The target is an anti-sigma factor antagonist from Synechococcales, with this sequence: MGLLDAQSGAELRQSVGSVLAEQPRDILIDCQGVDFMDSSGFGALVSVLKRVKEQGQQLFLCGLCSQVRIVLDLTGTEKVFTTFPNSEACIAALAADQSGGSTNT

The starting binder is an antibody Fv, numbered sequentially along each chain: VH: QITLKESGPTLVKPTQTLTLTCTFSGFSLSTSSIVVSWIRQPPGKALEWLASIFADDRKVYNPSLKSRLTVTKDTSKNQVVLTMTNMDPVDTATYYCARMVDHTFAYWGQGTLVTVSS VL: DIQMTQSPSSLSTSVGDRVTITCRASQDVLDFLAWYQQKPGKAPKLLIYDATKLASGVASRFSGSGSGTDFTFTISSLQPEDVATYFCQQGFWIPLTFGQGTKLEIK

Predicted starting complex, target first:
């Protein structure tokens, strides 16, 4: 799994693009440095999600501020983006799932 | 059966504050993800989303109107209350409360027409 | 704000005809697109959610298609009770926004 930090939508698109160009993989993005996502930031998330899903991979987000989480919860967008409170929680959850066998225990 | 009903004044003068109450039945604010919203429709115009409130008291407002809006709830009464300050004739509209399911408005009240006129 | 542009603004056609209404979002809304029917003096009624899914209790002659920015709503065979205004709503971006509507009449 690729773990990435992002400070802007442009940086996010560039970083994910570079990782996926090397090989298809699941991507975890730490948004801790982003205090607010404007429409261009959300557009970058949409673009990245599409690109990750086209390769049959998963996109995970962590470090979202409370304002962004409220918006995602309101629109039901959390079903499109899988989120964790921090990168440690995401890594722990995915490690447990990978060790659980073919059905992802 | 889920129902919602708006109540409040039908005539308000410019600069006054509008207070509307949504009373609902067939569900309660027991699950934190349940969302009740306010939407308005000026005569002959598009619907405009105003605000949403979660059962756990999280709130989201239309940014263009945020400074004028307050949404609150009373879980024991099955009520959600909208307050809108500094009313103007352009705010004349039918006001609806609705329950969201994910990102859509699945259940609507009948609406109440609020006229803003001197 | 995401602008939702419907076409046509009004439409007059005959019972049994196929009706097509389009909705264009100014930015990508994925499949977070709903269609509503509103009759005069009544609250909107949800017909289609997630761009293509029929809401519970809604007649099968109603359907939706599209994703991203371009969406289509179809009535396969127009019935007299379908006289109403139809509008789309995007649910991905805040503020949630609605189309201006398409008024459907029977000639």

All the structures and binding outcomes here are computed predictions, not measurements.

Our first design combines heavy-chain F54Y with light-chain L30V and I94L. It ranks far lower than the starting antibody, our baseline. In that baseline, heavy-chain F54 rests against target D73 and L74, while light-chain L30 meets target V80 and light-chain I94 meets target V71. The mutations look conservative, yet the variant has no reliable predicted pose, and we cannot say which of them is responsible. We keep none.

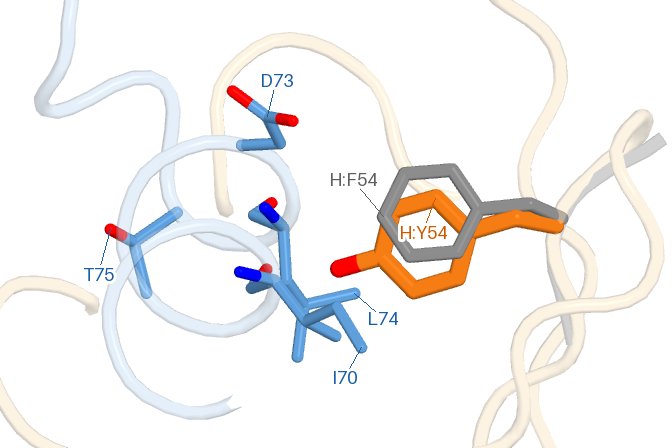
Heavy-chain F54Y is overlaid on the baseline pose, with the old side chain in gray, the new one in orange, and target I70, D73, L74 and T75 in blue. The close-ups each come from a single predicted structure, whose polar contacts are dashed; some don't hold up in repeat predictions, and the text doesn't count them.

Next comes heavy-chain K59F on its own, and computed binding goes down. The lysine only grazes target I70, and the phenylalanine variant cannot be placed with confidence. So little contact does not explain the loss. The lysine stays.

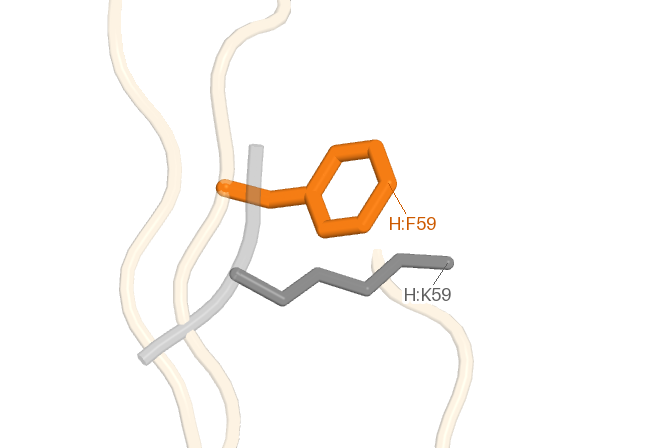
Heavy-chain K59F is shown, with no target residue near enough to draw.

Move one position along, to heavy-chain V60F. This is predicted to impair binding severely. The valine, in CDR-H2, sits against target L74, one aliphatic side chain on another. Phenylalanine is hydrophobic too, but much larger. We have no trustworthy pose for it, so crowding is only an inference.

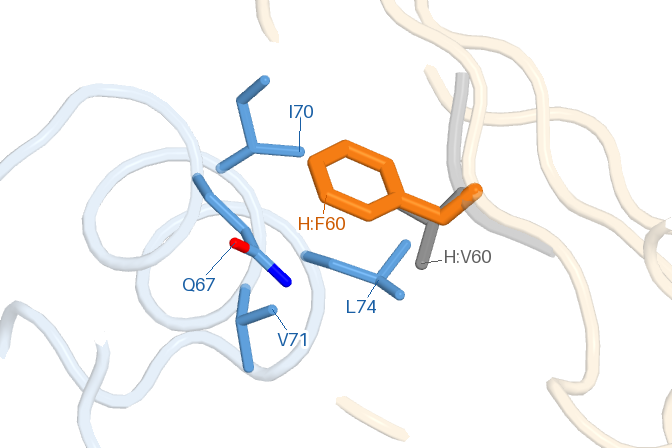
Heavy-chain V60F is laid onto the baseline pose beside target Q67, I70, V71 and L74.

What about heavy-chain V60M? It also ranks far below the baseline. Methionine offers target L74 a flexible, unbranched chain in place of the compact valine, and no convincing complex emerges. That suggests the trouble at this position goes beyond the rigidity of a ring.

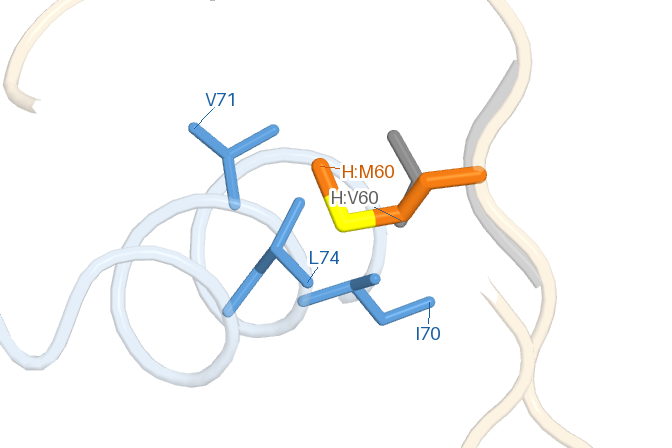
Heavy-chain V60M is superimposed on the baseline pose with target I70, V71 and L74.

Heavy-chain V60W brings a large predicted loss. Where valine meets target L74, we now have the largest side chain of all, and the binding mode becomes uncertain. Phenylalanine, methionine and tryptophan together suggest that space here is limited and hydrophobicity alone is not enough. We keep the valine.

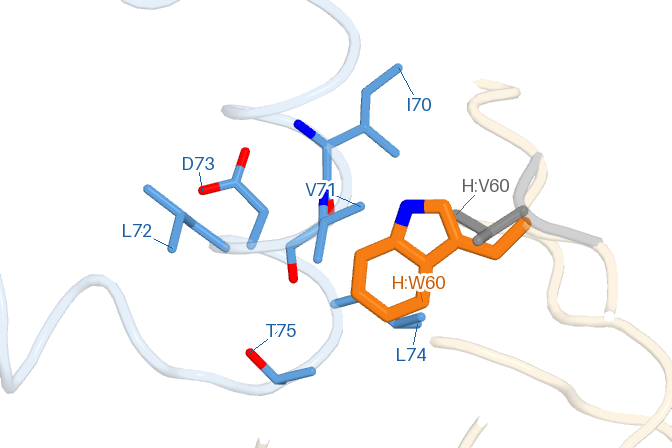
Heavy-chain V60W is overlaid on the baseline pose alongside target residues I70 through T75.

Now take light-chain D28L, in CDR-L1. Computed binding falls sharply. The aspartate forms a salt bridge with target K50, which leucine cannot do. The variant gives no dependable pose, but a reasonable reading is that this lysine favors a negatively charged partner over a hydrocarbon. The aspartate stays.

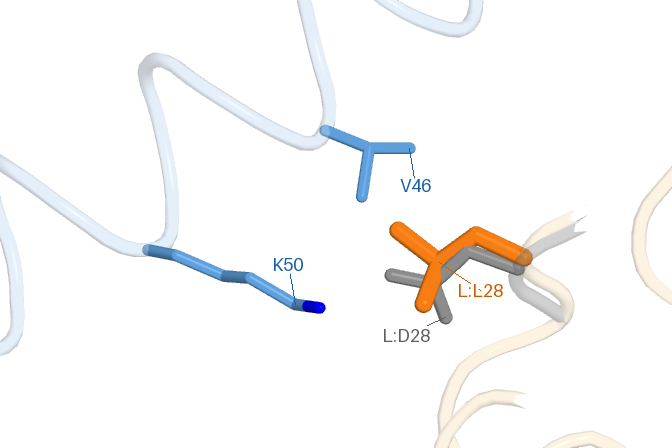
Light-chain D28L is laid onto the baseline pose near target V46 and K50.

The next design brings together heavy-chain V60I, light-chain F32Y and light-chain L96D. It ranks much lower. In the baseline, heavy-chain V60 contacts target L74, light-chain F32 lies over target G76 and T77, and light-chain L96 just brushes target T75. Putting a charge in place of that leucine could be costly, as could enlarging either of the others. Without a reliable pose or separate tests, we cannot choose among these explanations.

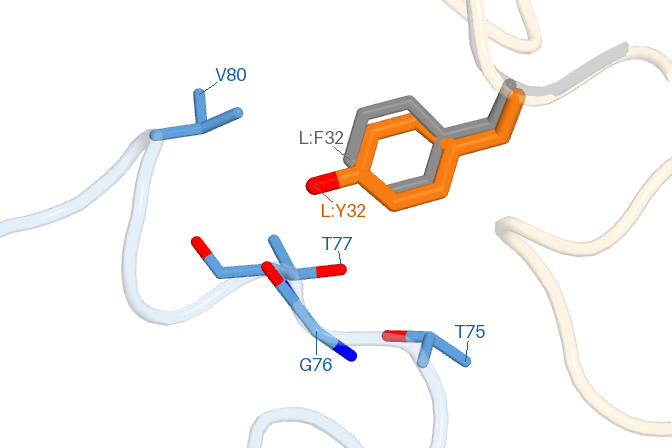
Light-chain F32Y is superimposed on the baseline pose with target T75, G76, T77 and V80.

Light-chain F92Y, alone, is predicted to impair binding greatly. This CDR-L3 phenylalanine nestles against target V46, T77 and F81, a largely nonpolar patch. Tyrosine adds only a hydroxyl, yet the complex is no longer confidently modelled. Perhaps that hydroxyl lacks room, or would have to shed water without gaining a hydrogen bond in return.

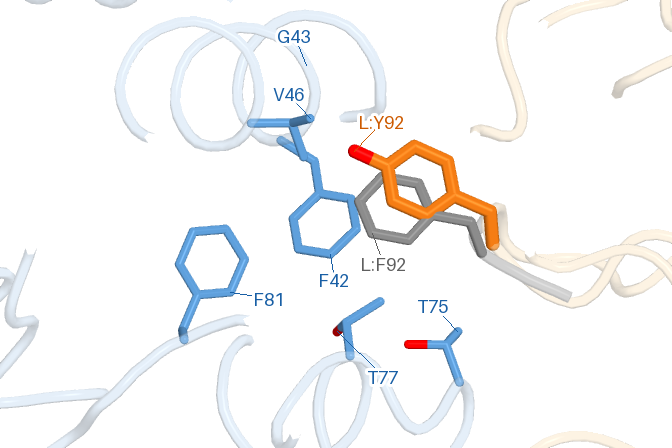
Light-chain F92Y appears among target F42, G43, V46, T75, T77 and F81.

Now we change the light chain at three places: L30E, W93L and I94Y. The result is a large predicted loss. Originally, the leucine touches target V80, the tryptophan covers target S39, F42 and G43, and the isoleucine meets target V71. We are charging one hydrophobic contact, shrinking another and enlarging a third. Any of these might do harm, and the variant's pose is too uncertain to tell us more.

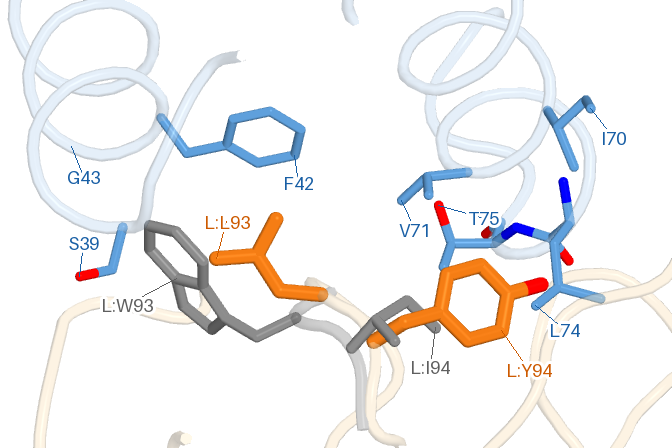
Light-chain I94Y and W93L are overlaid on the baseline pose with target S39, F42, G43, I70, V71, L74 and T75.

With heavy-chain S52P and R58Q plus light-chain F32Y, computed binding drops steeply. Heavy-chain S52 normally sits against target L74, and heavy-chain R58 lies along target I70 while forming a salt bridge with target D73. Glutamine gives up that charge, proline may distort the loop, and tyrosine adds a hydroxyl near target G76 and T77. With no credible pose, these remain possibilities.

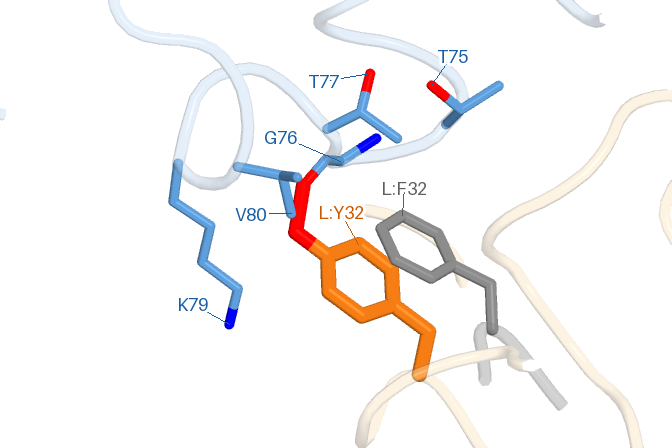
Light-chain F32Y is shown beside target T75, G76, T77, K79 and V80.

Consider heavy-chain V35W with light-chain L30V and F32W. This design ranks far lower. The original residues contact target L74, target V80, and target G76 and T77, respectively. Two new tryptophans may be more bulk than the interface can take, although we have no firm structure to check that against. Our baseline is still the starting antibody.

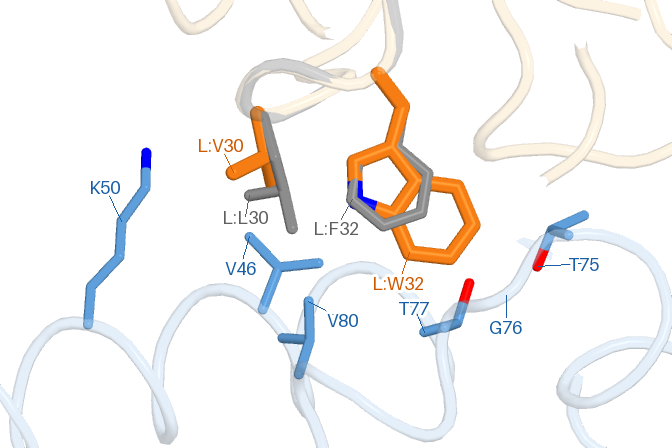
Light-chain F32W and L30V are laid onto the baseline pose with target V46, K50, T75, G76, T77 and V80.

Next we combine heavy-chain I34V and D102N with light-chain G91R. This design ranks higher. Light-chain G91 hardly reaches target T75, whereas the arginine hydrogen-bonds to its backbone. Heavy-chain position 34 makes no steady target contact before or after. The charges look less favorable: heavy-chain D102N gives up a salt bridge with target K79, and the new arginine puts a positive charge near that same lysine.

Nearby, heavy-chain H103 shifts its hydrogen bonding from the backbone of target T75 to that of target D73 and L74, and heavy-chain W49 takes over from heavy-chain V35 against target L74. The new backbone bonding may outweigh the electrostatic cost, but no single mutation can claim the gain. All three go forward as the new baseline.

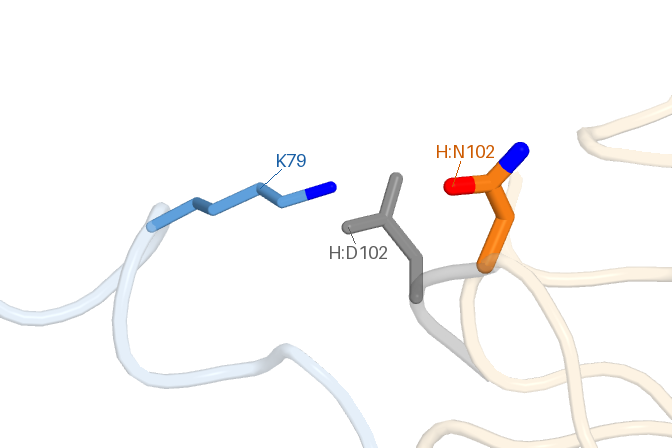
Heavy-chain D102N is shown with target K79.

On that baseline, heavy-chain H103W gives a large predicted loss. The histidine, in CDR-H3, bonds to the backbone of target D73 and L74 while resting on target T75 and G76. Tryptophan can also donate a hydrogen bond, but its larger ring system probably cannot reproduce this close fit. It yields no reliable pose, and we keep the histidine.

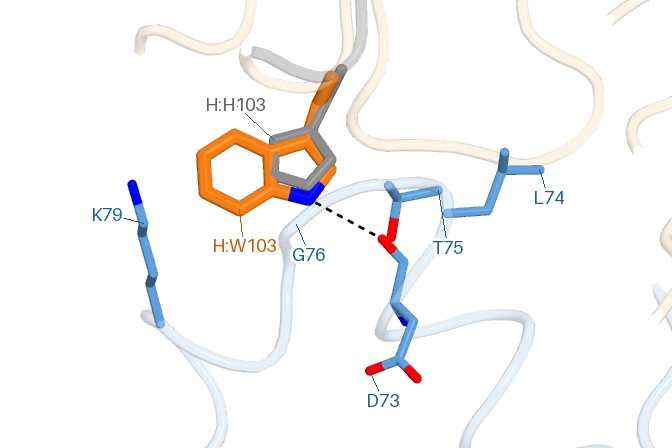
Heavy-chain H103W appears beside target D73, L74, T75, G76 and K79.

Back on the light chain, we try F32W, R91A and I94T together. Computed binding goes far down. Alanine cannot supply the arginine's side-chain bond to the backbone of target T75. Threonine makes the isoleucine's contact with target V71 and T75 more polar, and tryptophan enlarges the ring lying on target G76, T77 and V80. The pose is unresolved and the causes cannot be separated, so we move on with the baseline unchanged.

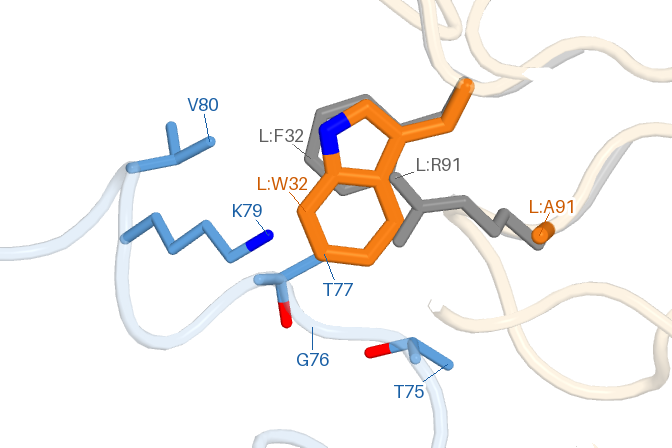
Light-chain F32W and R91A are superimposed on the baseline pose with target T75, G76, T77, K79 and V80.

Now take heavy-chain F54L. It is predicted to improve binding greatly. The phenylalanine presses against target I70, D73 and L74, while the leucine only skims them, so local contact actually decreases. The gains appear on the light chain, where I2 meets target S39 and Q27 hydrogen-bonds to both the backbone and side chain of that serine. Some packing is also lost: light-chain F32 leaves target G76, light-chain F92 leaves target T77, and light-chain W93 leaves target G43. One interpretation is that removing the ring lets the whole antibody settle differently. This design becomes the baseline.

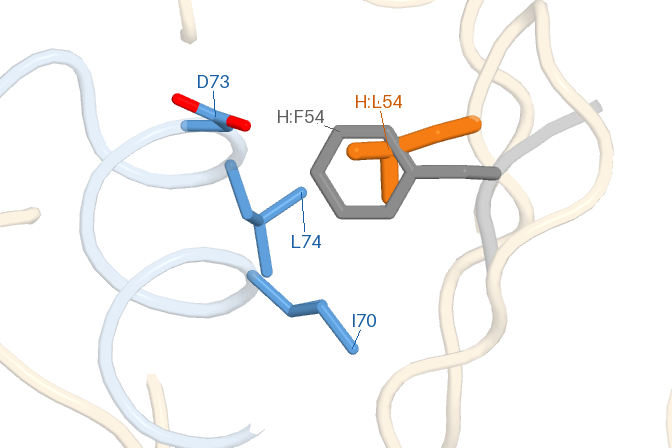
Heavy-chain F54L is shown with target I70, D73 and L74.

With light-chain F92V, computed binding is essentially unchanged. In this baseline the phenylalanine covers target F42, G43 and V46, and valine retains only F42. However, light-chain D28 picks up target V46, and the backbone of light-chain D1 bonds to target S39. Meanwhile, light-chain Q27 loses its bond to that serine's side chain, and target K79 is no longer close to light-chain F32 or R91. These changes seem to cancel. A smaller nonpolar residue is thus tolerated where tyrosine, on the earlier baseline, is not. We keep the phenylalanine.

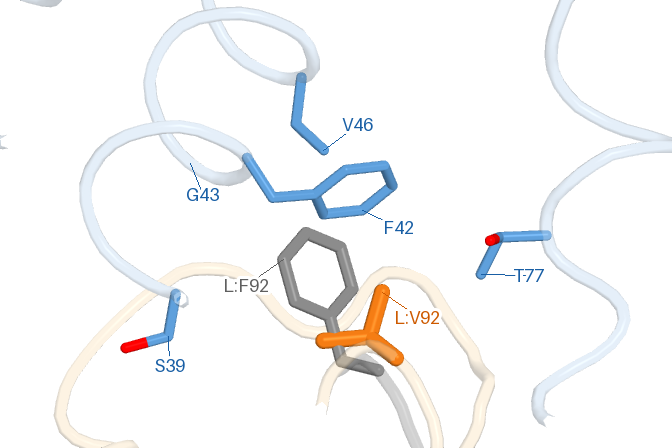
Light-chain F92V appears among target S39, F42, G43, V46 and T77.

Next door, light-chain W93L ranks lower than the baseline. The tryptophan hydrogen-bonds to the backbone of target M37 and spreads across target M37, D38, S39, F42, V68, V71 and L72. Leucine reaches only S39 and F42, and the hydrogen bond is gone. Light-chain I2 and Q27 also give up contacts with target S39, and light-chain L30 leaves target V46. New packing by light-chain D28, F32 and F92 apparently cannot make up for the missing indole, so the tryptophan stays.

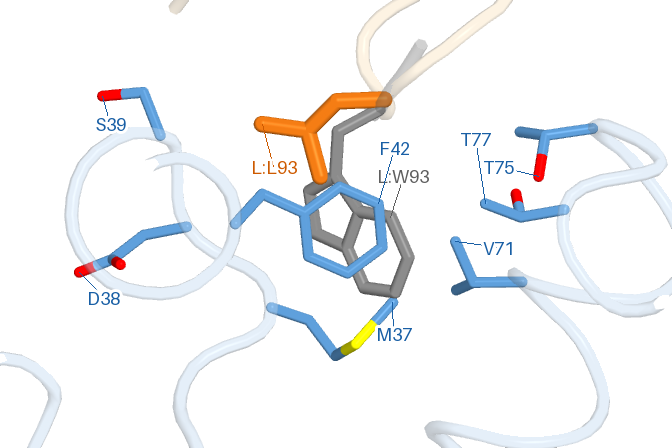
Light-chain W93L is shown with target M37, D38, S39, F42, V71, T75 and T77.

The best design overall therefore carries heavy-chain I34V, F54L and D102N with light-chain G91R. It ranks far higher than the starting antibody, and its interface is predicted with confidence.

Here is its sequence: VH: QITLKESGPTLVKPTQTLTLTCTFSGFSLSTSSVVVSWIRQPPGKALEWLASILADDRKVYNPSLKSRLTVTKDTSKNQVVLTMTNMDPVDTATYYCARMVNHTFAYWGQGTLVTVSS VL: DIQMTQSPSSLSTSVGDRVTITCRASQDVLDFLAWYQQKPGKAPKLLIYDATKLASGVASRFSGSGSGTDFTFTISSLQPEDVATYFCQQRFWIPLTFGQGTKLEIK

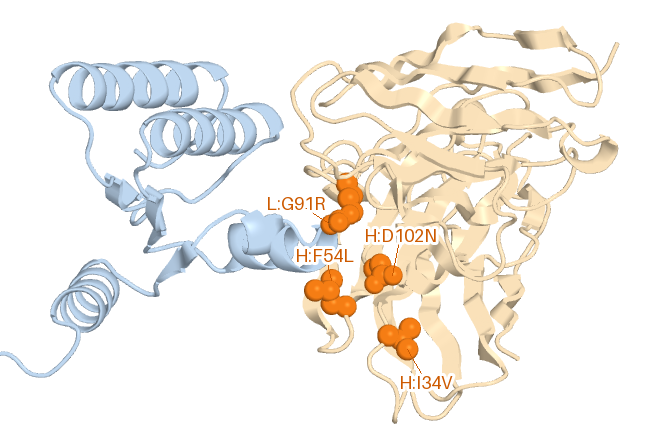
The whole final complex is shown with the target in pale blue, the binder in pale orange, and the side chains that differ from the start as orange spheres.

So what does this target want from a binder? Around target I70 and L74, the predictions favor closely fitted packing from heavy-chain W49, S52, V60 and M100, with a compact valine at heavy-chain 60 and leucine in preference to phenylalanine at heavy-chain 54. Around target F42, they favor the broad ring of light-chain W93, next to a nonpolar residue at light-chain 92, where phenylalanine and valine do about equally well. Light-chain L30, F32 and I94 extend the hydrophobic cover to target V46, V80 and V71.

The favored polar contacts are an acid at light-chain 28 for target K50, an arginine at heavy-chain 58 for target D73, and hydrogen bonds to the target backbone from heavy-chain H103 and light-chain Q27 and R91. Of these, only light-chain D28 and heavy-chain H103 are tested by single mutations. A salt bridge to target K79 appears dispensable, at least alongside the accompanying changes.

Finally, the predictions argue against extra bulk at heavy-chain 60 or 103, phenylalanine at heavy-chain 59, tyrosine at light-chain 92, and trading either light-chain D28 or W93 for leucine.